User: How does this 63-residue minibinder sit on its target, L-arabinose isomerase from Aeropyrum?

Target sequence, possibly a single domain: MSSLAEVMRAVKTAVETFNNWLMGDMELVIDSIRDGIIKALVKQNCACSLDFSLKEELENAFKEAGLETEAEVLGWDVERGGYKVEIRLKNPG

Starting design: SPEEEEEIREVLQEFIDEKEEKAEESGESKKSREEILQEAVDWGKKFVPEEEAKAAVEKIENN

Modelled complex:
Amino acid sequence: MSSLAEVMRAVKTAVETFNNWLMGDMELVIDSIRDGIIKALVKQNCACSLDFSLKEELENAFKEAGLETEAEVLGWDVERGGYKVEIRLKNPG
Amino acid sequence: SPEEEEEIREVLQEFIDEKEEKAEESGESKKSREEILQEAVDWGKKFVPEEEAKAAVEKIENN
Repeated sequence: MSSLAEVMRAVKTAVETFNNWLMGDMELVIDSIRDGIIKALVKQNCACSLDFSLKEELENAFKEAGLETEAEVLGWDVERGGYKVEIRLKNPG
Repeated sequence: SPEEEEEIREVLQEFIDEKEEKAEESGESKKSREEILQEAVDWGKKFVPEEEAKAAVEKIENN
């Protein structure tokens, strides 16, 4: 069972976890959370090719924070310099 | 609902407390209390309508 407060805390933890794992090379920026769908940007701060699955890293960071999720990479946002993602909470309540 | 309003205020209070603590630990912070309160509104509005986030932060500011 997840209250609004629990979700807010868990999302904050997931963001901090993801950003720490990527050591500043990528940064998860939450845009909005509505109806169990998180719209976010994974801002890329390095000019390097990353040899990992962004979907898996996102899902793992949220799982570490206590939230089971399914992440989808939607495409590159040229103006913001990052990957647009949607992260769906599997068990929001 | 009243329960959600309390939960929002509680979480945003924790957010504000953490930011103020980190500013103090750095020894030299350029963030004012007003900037930290705005950051709390910005975080809260990702989850709830902006007016609800502002109301919660306003109650924290007045206490």

Model: The structures and binding outcomes here are all computed, with no measurements behind them. The binder's first helix lies along a target helix. Its E7, I8 and V11 cover target L4, A5, M8 and R9, while its F15 rests against target K12. Binder E10 and E14 form salt bridges with target R9, and E18 pairs with target K12, close to the like charge of target E16.

From the binder's second helix, W43 meets target V11, K12 and I30, and F47 nestles against target M8, V11 and I33. Binder K46 hydrogen-bonds to the target's strand backbone at I30 and I33, and the backbone of binder residues 45 to 47 bonds to target R34.

Each variant is compared with its parent, the best design so far.

User: What happens with F47->I and V48->E?

Model: The calculation strongly disfavors this variant and cannot place it reliably. Isoleucine removes the ring lying against target M8, V11 and I33, while glutamate adds charge at a loop position that grazes target L4 and R34. Either could be responsible.

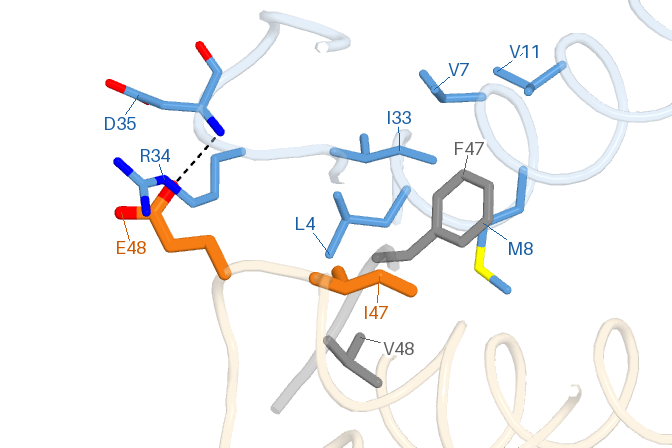
F47->I and V48->E near target M8, I33 and R34, with old side chains gray, new ones orange and target residues blue. Here and below, any dashes link polar atoms that lie close in one sampled model; a bond that most other predictions lack is treated as absent in the text.

User: What about W43->Y with F47->M?

Model: These replacements are predicted to weaken binding greatly, and no dependable binding mode emerges. Tyrosine is smaller than tryptophan, and methionine is flexible where phenylalanine is flat and rigid, so the pair may fit the nonpolar surface around target V11 poorly.

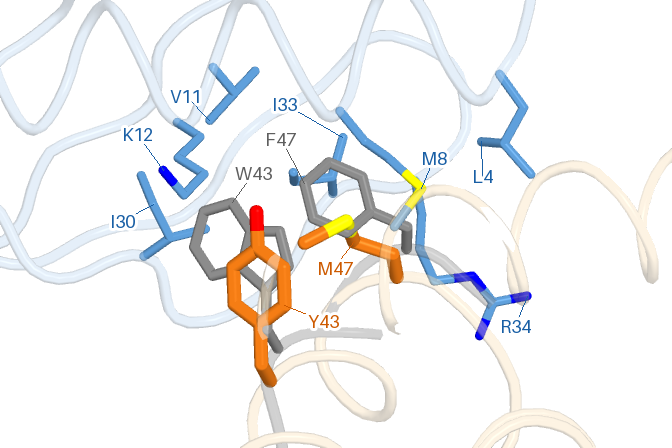
W43->Y and F47->M beside target M8, V11, I30 and I33.

User: And I8->V with E61->D?

Model: This variant is favored by the calculation and becomes the parent. Binder I8 presses against target L4, whereas the shorter valine only brushes target L4 and M8. Meanwhile binder E4 gains contact with target L4, and E7 gains a hydrogen bond to the backbone of target A5. Less bulk may let the first helix settle more comfortably. Position 61, in the third helix, has no lasting target contact either way, though its contribution cannot be excluded.

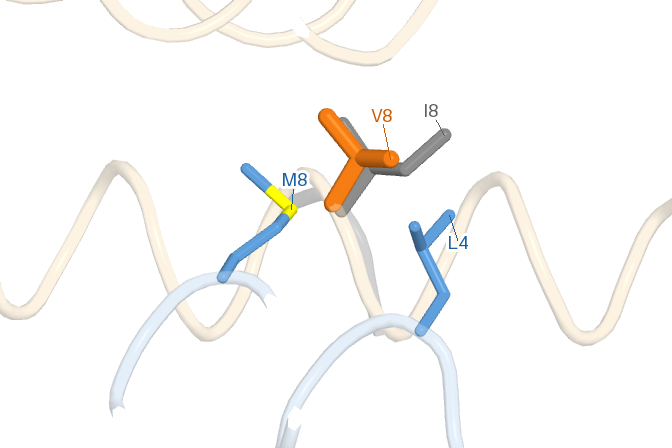
I8->V next to target L4 and M8.

User: How do E18->R and F47->P fare?

Model: They are predicted to be very harmful, leaving the binder's placement uncertain. Arginine puts a positive charge where glutamate pairs with target K12. Proline removes the aromatic ring and may distort the end of the second helix.

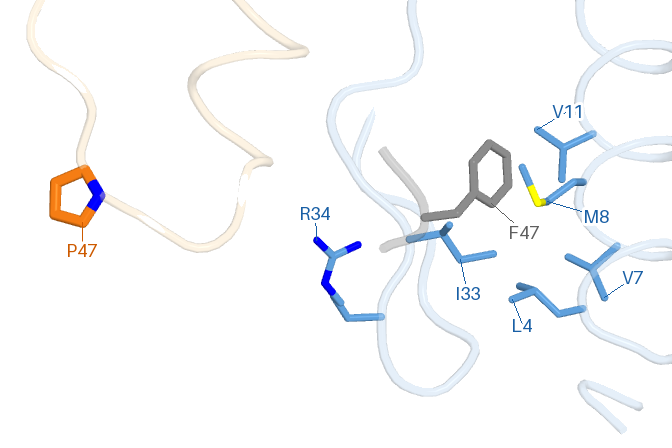
F47->P overlaid on the parent's pose, near target M8, V11 and I33.

User: What do V8->F and V48->D do?

Model: Binding is predicted to weaken sharply. Binder F8 makes fuller contact with target M8 than valine does, but E4 loses target L4, and E7 loses its bonds to the target backbone at L4 and A5. The ring may wedge that end of the helix away. In the loop, D48 still grazes target R34 but no longer reaches L4, and may share the blame.

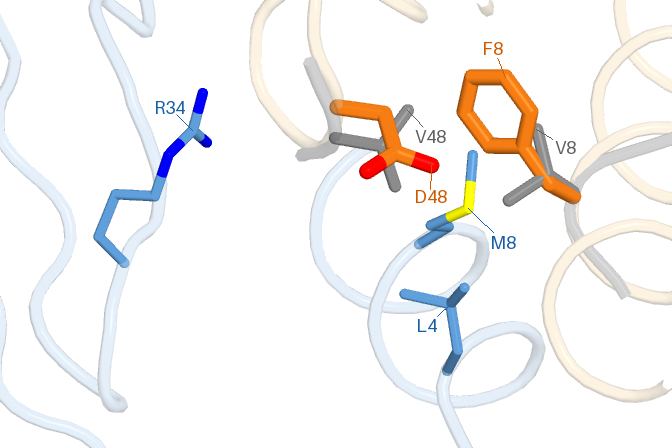
V8->F and V48->D with target L4, M8 and R34.

User: How about F15->I and K45->Y?

Model: The calculation disfavors them. Binder I15 still lies against target K12, though a branched side chain may cover the lysine's hydrocarbon stem less well than a ring. Binder K45 touches target R34 only lightly in this parent, and tyrosine makes no persistent contact.

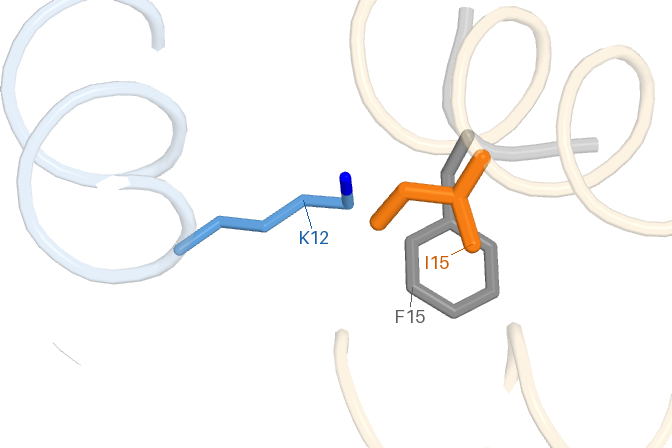
F15->I against target K12.

User: And E4->W with E18->D?

Model: This pair is predicted to be harmful. Binder W4 keeps the contact with target L4, and D18 keeps the salt bridge to target K12 while no longer sitting close to E16. However, binder K22 now approaches target K12. That repulsion may matter; otherwise the contacts explain little.

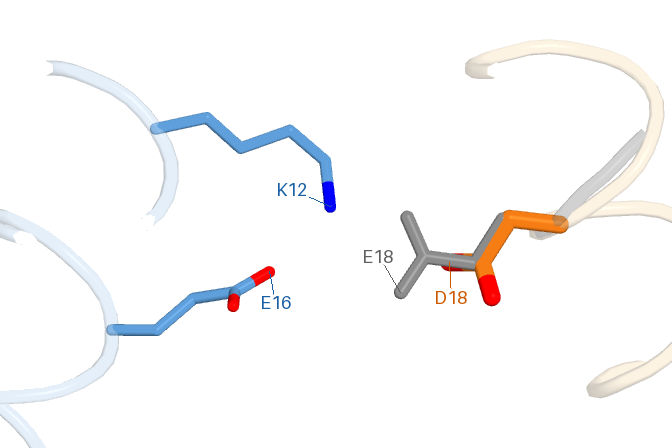
E18->D near target K12 and E16.

User: What if E18->D comes with W43->Y?

Model: The variant is predicted to weaken binding. The shorter D18 loses its hold on target K12. Binder Y43 hydrogen-bonds to the backbone of target M8 but gives up tryptophan's packing against target V11, K12 and I30. Binder E7 also loses its bond to target A5, so the new bond probably fails to cover the losses.

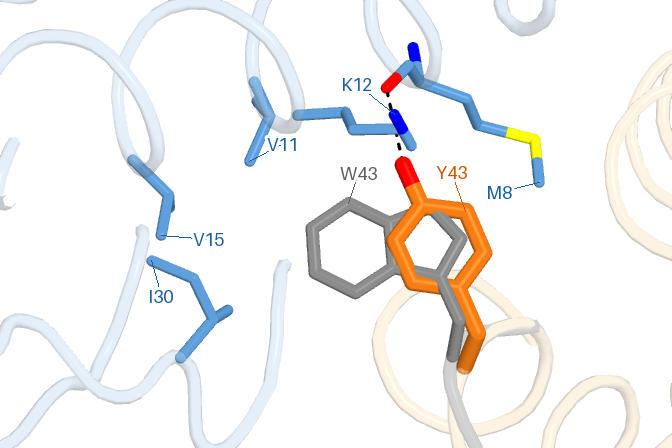
W43->Y among target M8, V11, K12 and I30.

User: What comes of E7->I and F47->E?

Model: They are heavily disfavored by the calculation, with no trustworthy complex to inspect. Isoleucine's side chain cannot reproduce E7's hydrogen bonds to the target backbone at L4 and A5. Glutamate at 47 would bring charge against nonpolar target M8, V11 and I33, which is probably costly.

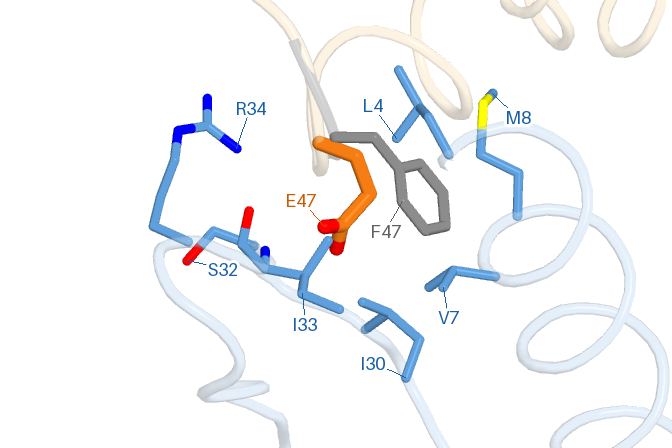
F47->E overlaid on the parent's pose, near target M8, I33 and R34.

User: And E18->M with F47->L?

Model: Much weaker binding is predicted, and the new contacts are unresolved. Methionine cannot form the salt bridge to target K12. Leucine keeps position 47 hydrophobic but may lack the shape needed between the target's helix and strand.

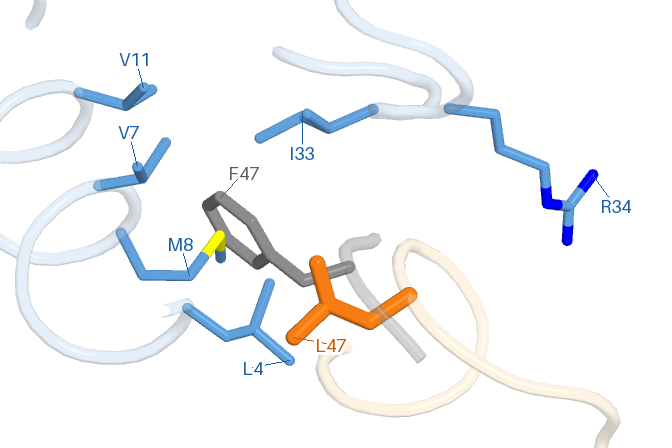
F47->L beside target M8, V11 and I33.

User: How does W43->I with F47->R compare?

Model: It is predicted to be severely harmful, and the binder finds no convincing position. Both second-helix rings at the interface are gone, and arginine's charge would face a largely nonpolar patch, plausibly undoing the packing there.

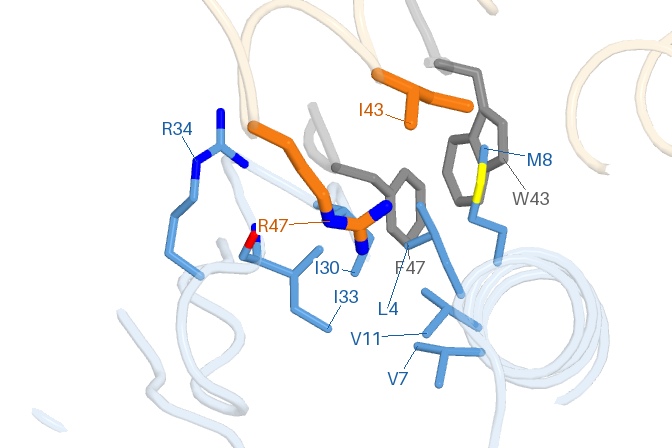
W43->I and F47->R overlaid on the parent's pose, near target M8, V11, I30 and I33.

User: What about E14->D and E18->D?

Model: This variant is disfavored by the calculation. Both replacements keep the charge but shorten the side chain by one carbon. Binder D14 still pairs with target R9, while D18 only skims target K12, suggesting that reach matters as well as charge.

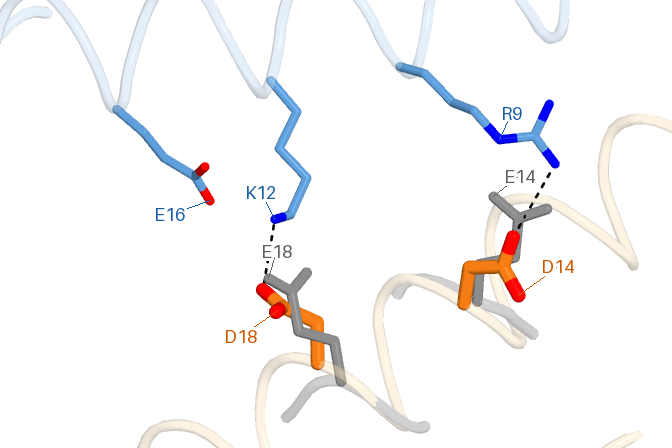
E14->D and E18->D opposite target R9, K12 and E16.

User: And E14->Y with E18->D?

Model: Together they are predicted to weaken binding substantially. Here D18 retains the salt bridge to target K12, but Y14 merely rests against target R9, and binder V11 loses its contact with that arginine. Aromatic packing seems a poor substitute for the charge pair.

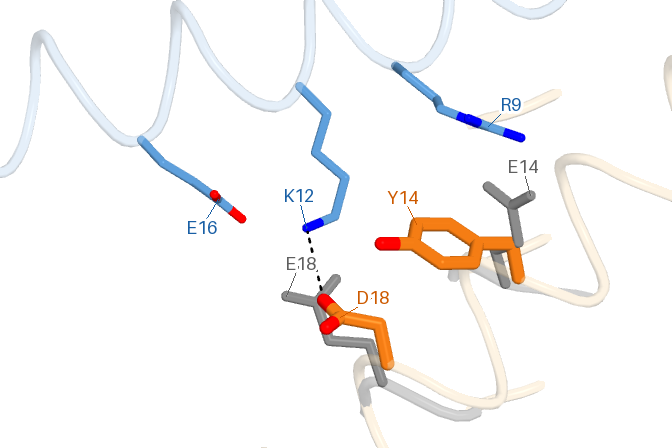
E14->Y and E18->D facing target R9, K12 and E16.

User: What happens with E14->K and E18->Y?

Model: The calculation strongly disfavors them and yields no reliable arrangement. The acids at these positions pair with target R9 and K12 in the parent. Neither new residue can do so, and lysine may repel target R9.

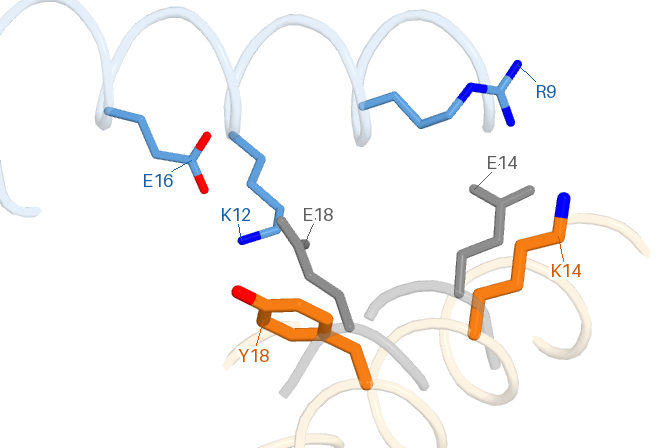
E14->K and E18->Y with target R9, K12 and E16.

User: How do E14->R and F47->L fare?

Model: They are predicted to be very harmful, with the binding geometry left in doubt. Arginine reverses the charge facing target R9, and leucine removes the ring beside target M8 and I33. The two effects cannot be separated.

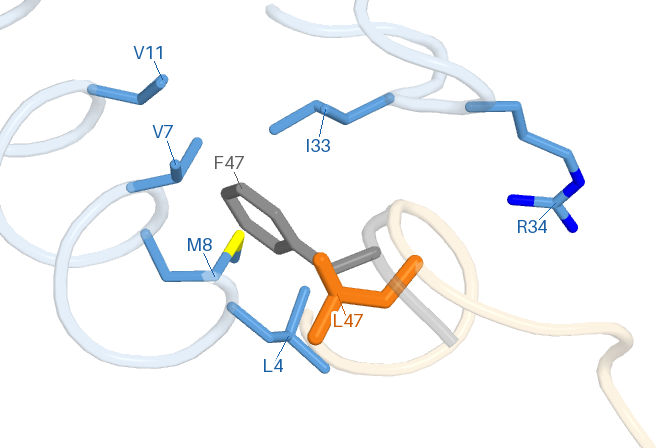
F47->L near target M8, V11, I33 and R34.

User: What about K46->R with F47->Y?

Model: Binding is predicted to weaken greatly, and no clear docking mode remains, although both replacements are conservative. Arginine may disturb K46's bonding to the target strand at I30 and I33, or tyrosine's hydroxyl may sit badly among the nonpolar residues around F47.

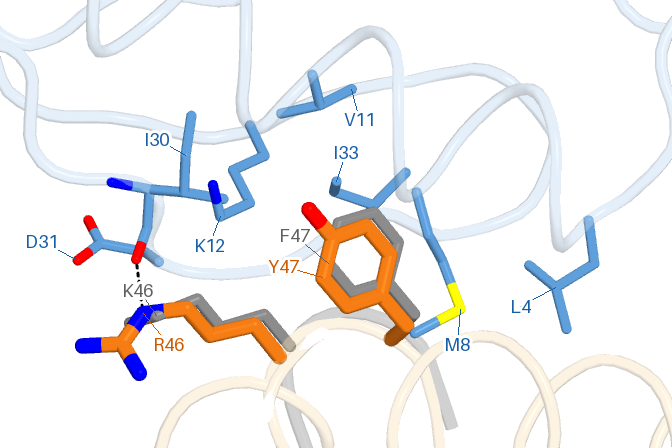
K46->R and F47->Y beside target M8, V11, I30 and I33.

User: And K30->G with W43->F?

Model: This pair is predicted to be helpful and is carried forward. Binder F43 keeps tryptophan's contact with target K12 and trades target V11 and I30 for M8. A compact, nonpolar ring may suit this helix face better. Position 30 has no lasting target contact before or after, but glycine could ease the loop's turn, so neither replacement earns sole credit.

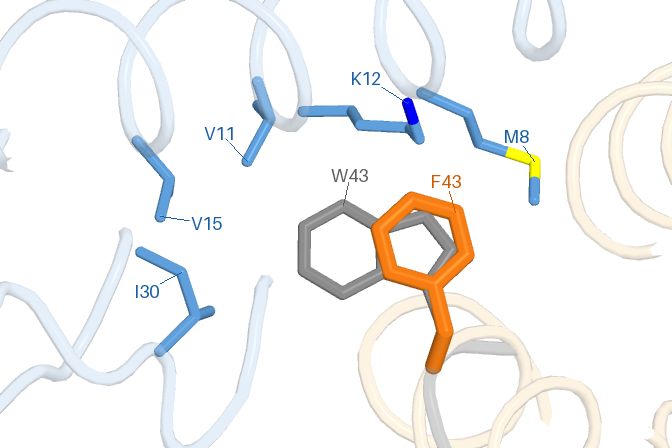
W43->F among target M8, V11, K12 and I30.

User: Which design comes out best overall?

Model: The one carrying I8->V, K30->G, W43->F and E61->D. The calculation strongly favors it over the start and models its interface with confidence.

Final design: SPEEEEEVREVLQEFIDEKEEKAEESGESGKSREEILQEAVDFGKKFVPEEEAKAAVEKIDNN

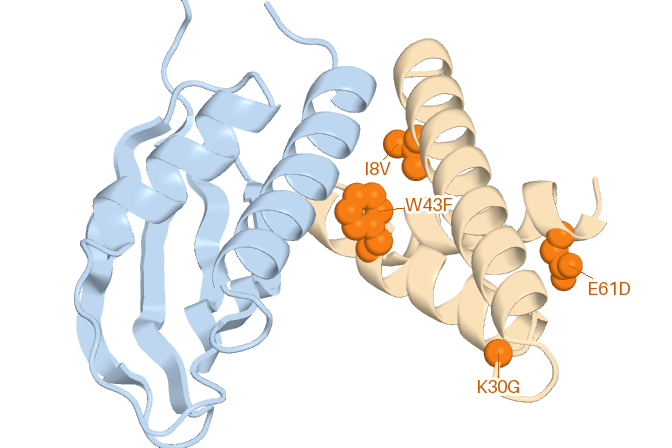
The whole final complex, with the target pale blue, the binder pale orange and side chains that differ from the start as orange spheres.

User: What does this target want from a binder?

Model: The predictions favor nonpolar packing around target M8, flanked by acids. Since replacements come in pairs, preferences at single positions are inferences.

On the binder's second helix, they favor phenylalanine at 47 against target M8, V11 and I33; every variant that replaces it fares far worse. Phenylalanine also appears to suit 43, while K46 ties the binder to the target strand.

On the first helix, they favor glutamates at 10 and 14 for target R9 and at 18 for target K12, with binder V11 and F15 packing against those same residues. A modest side chain such as valine at 8 goes with E4 touching target L4 and E7 bonding to the target backbone.

The variants disfavored by the calculation suggest avoiding shortened, neutralized or reversed acids at 14 and 18, a bulky ring at 8, acids at 48, and even close substitutes for F47.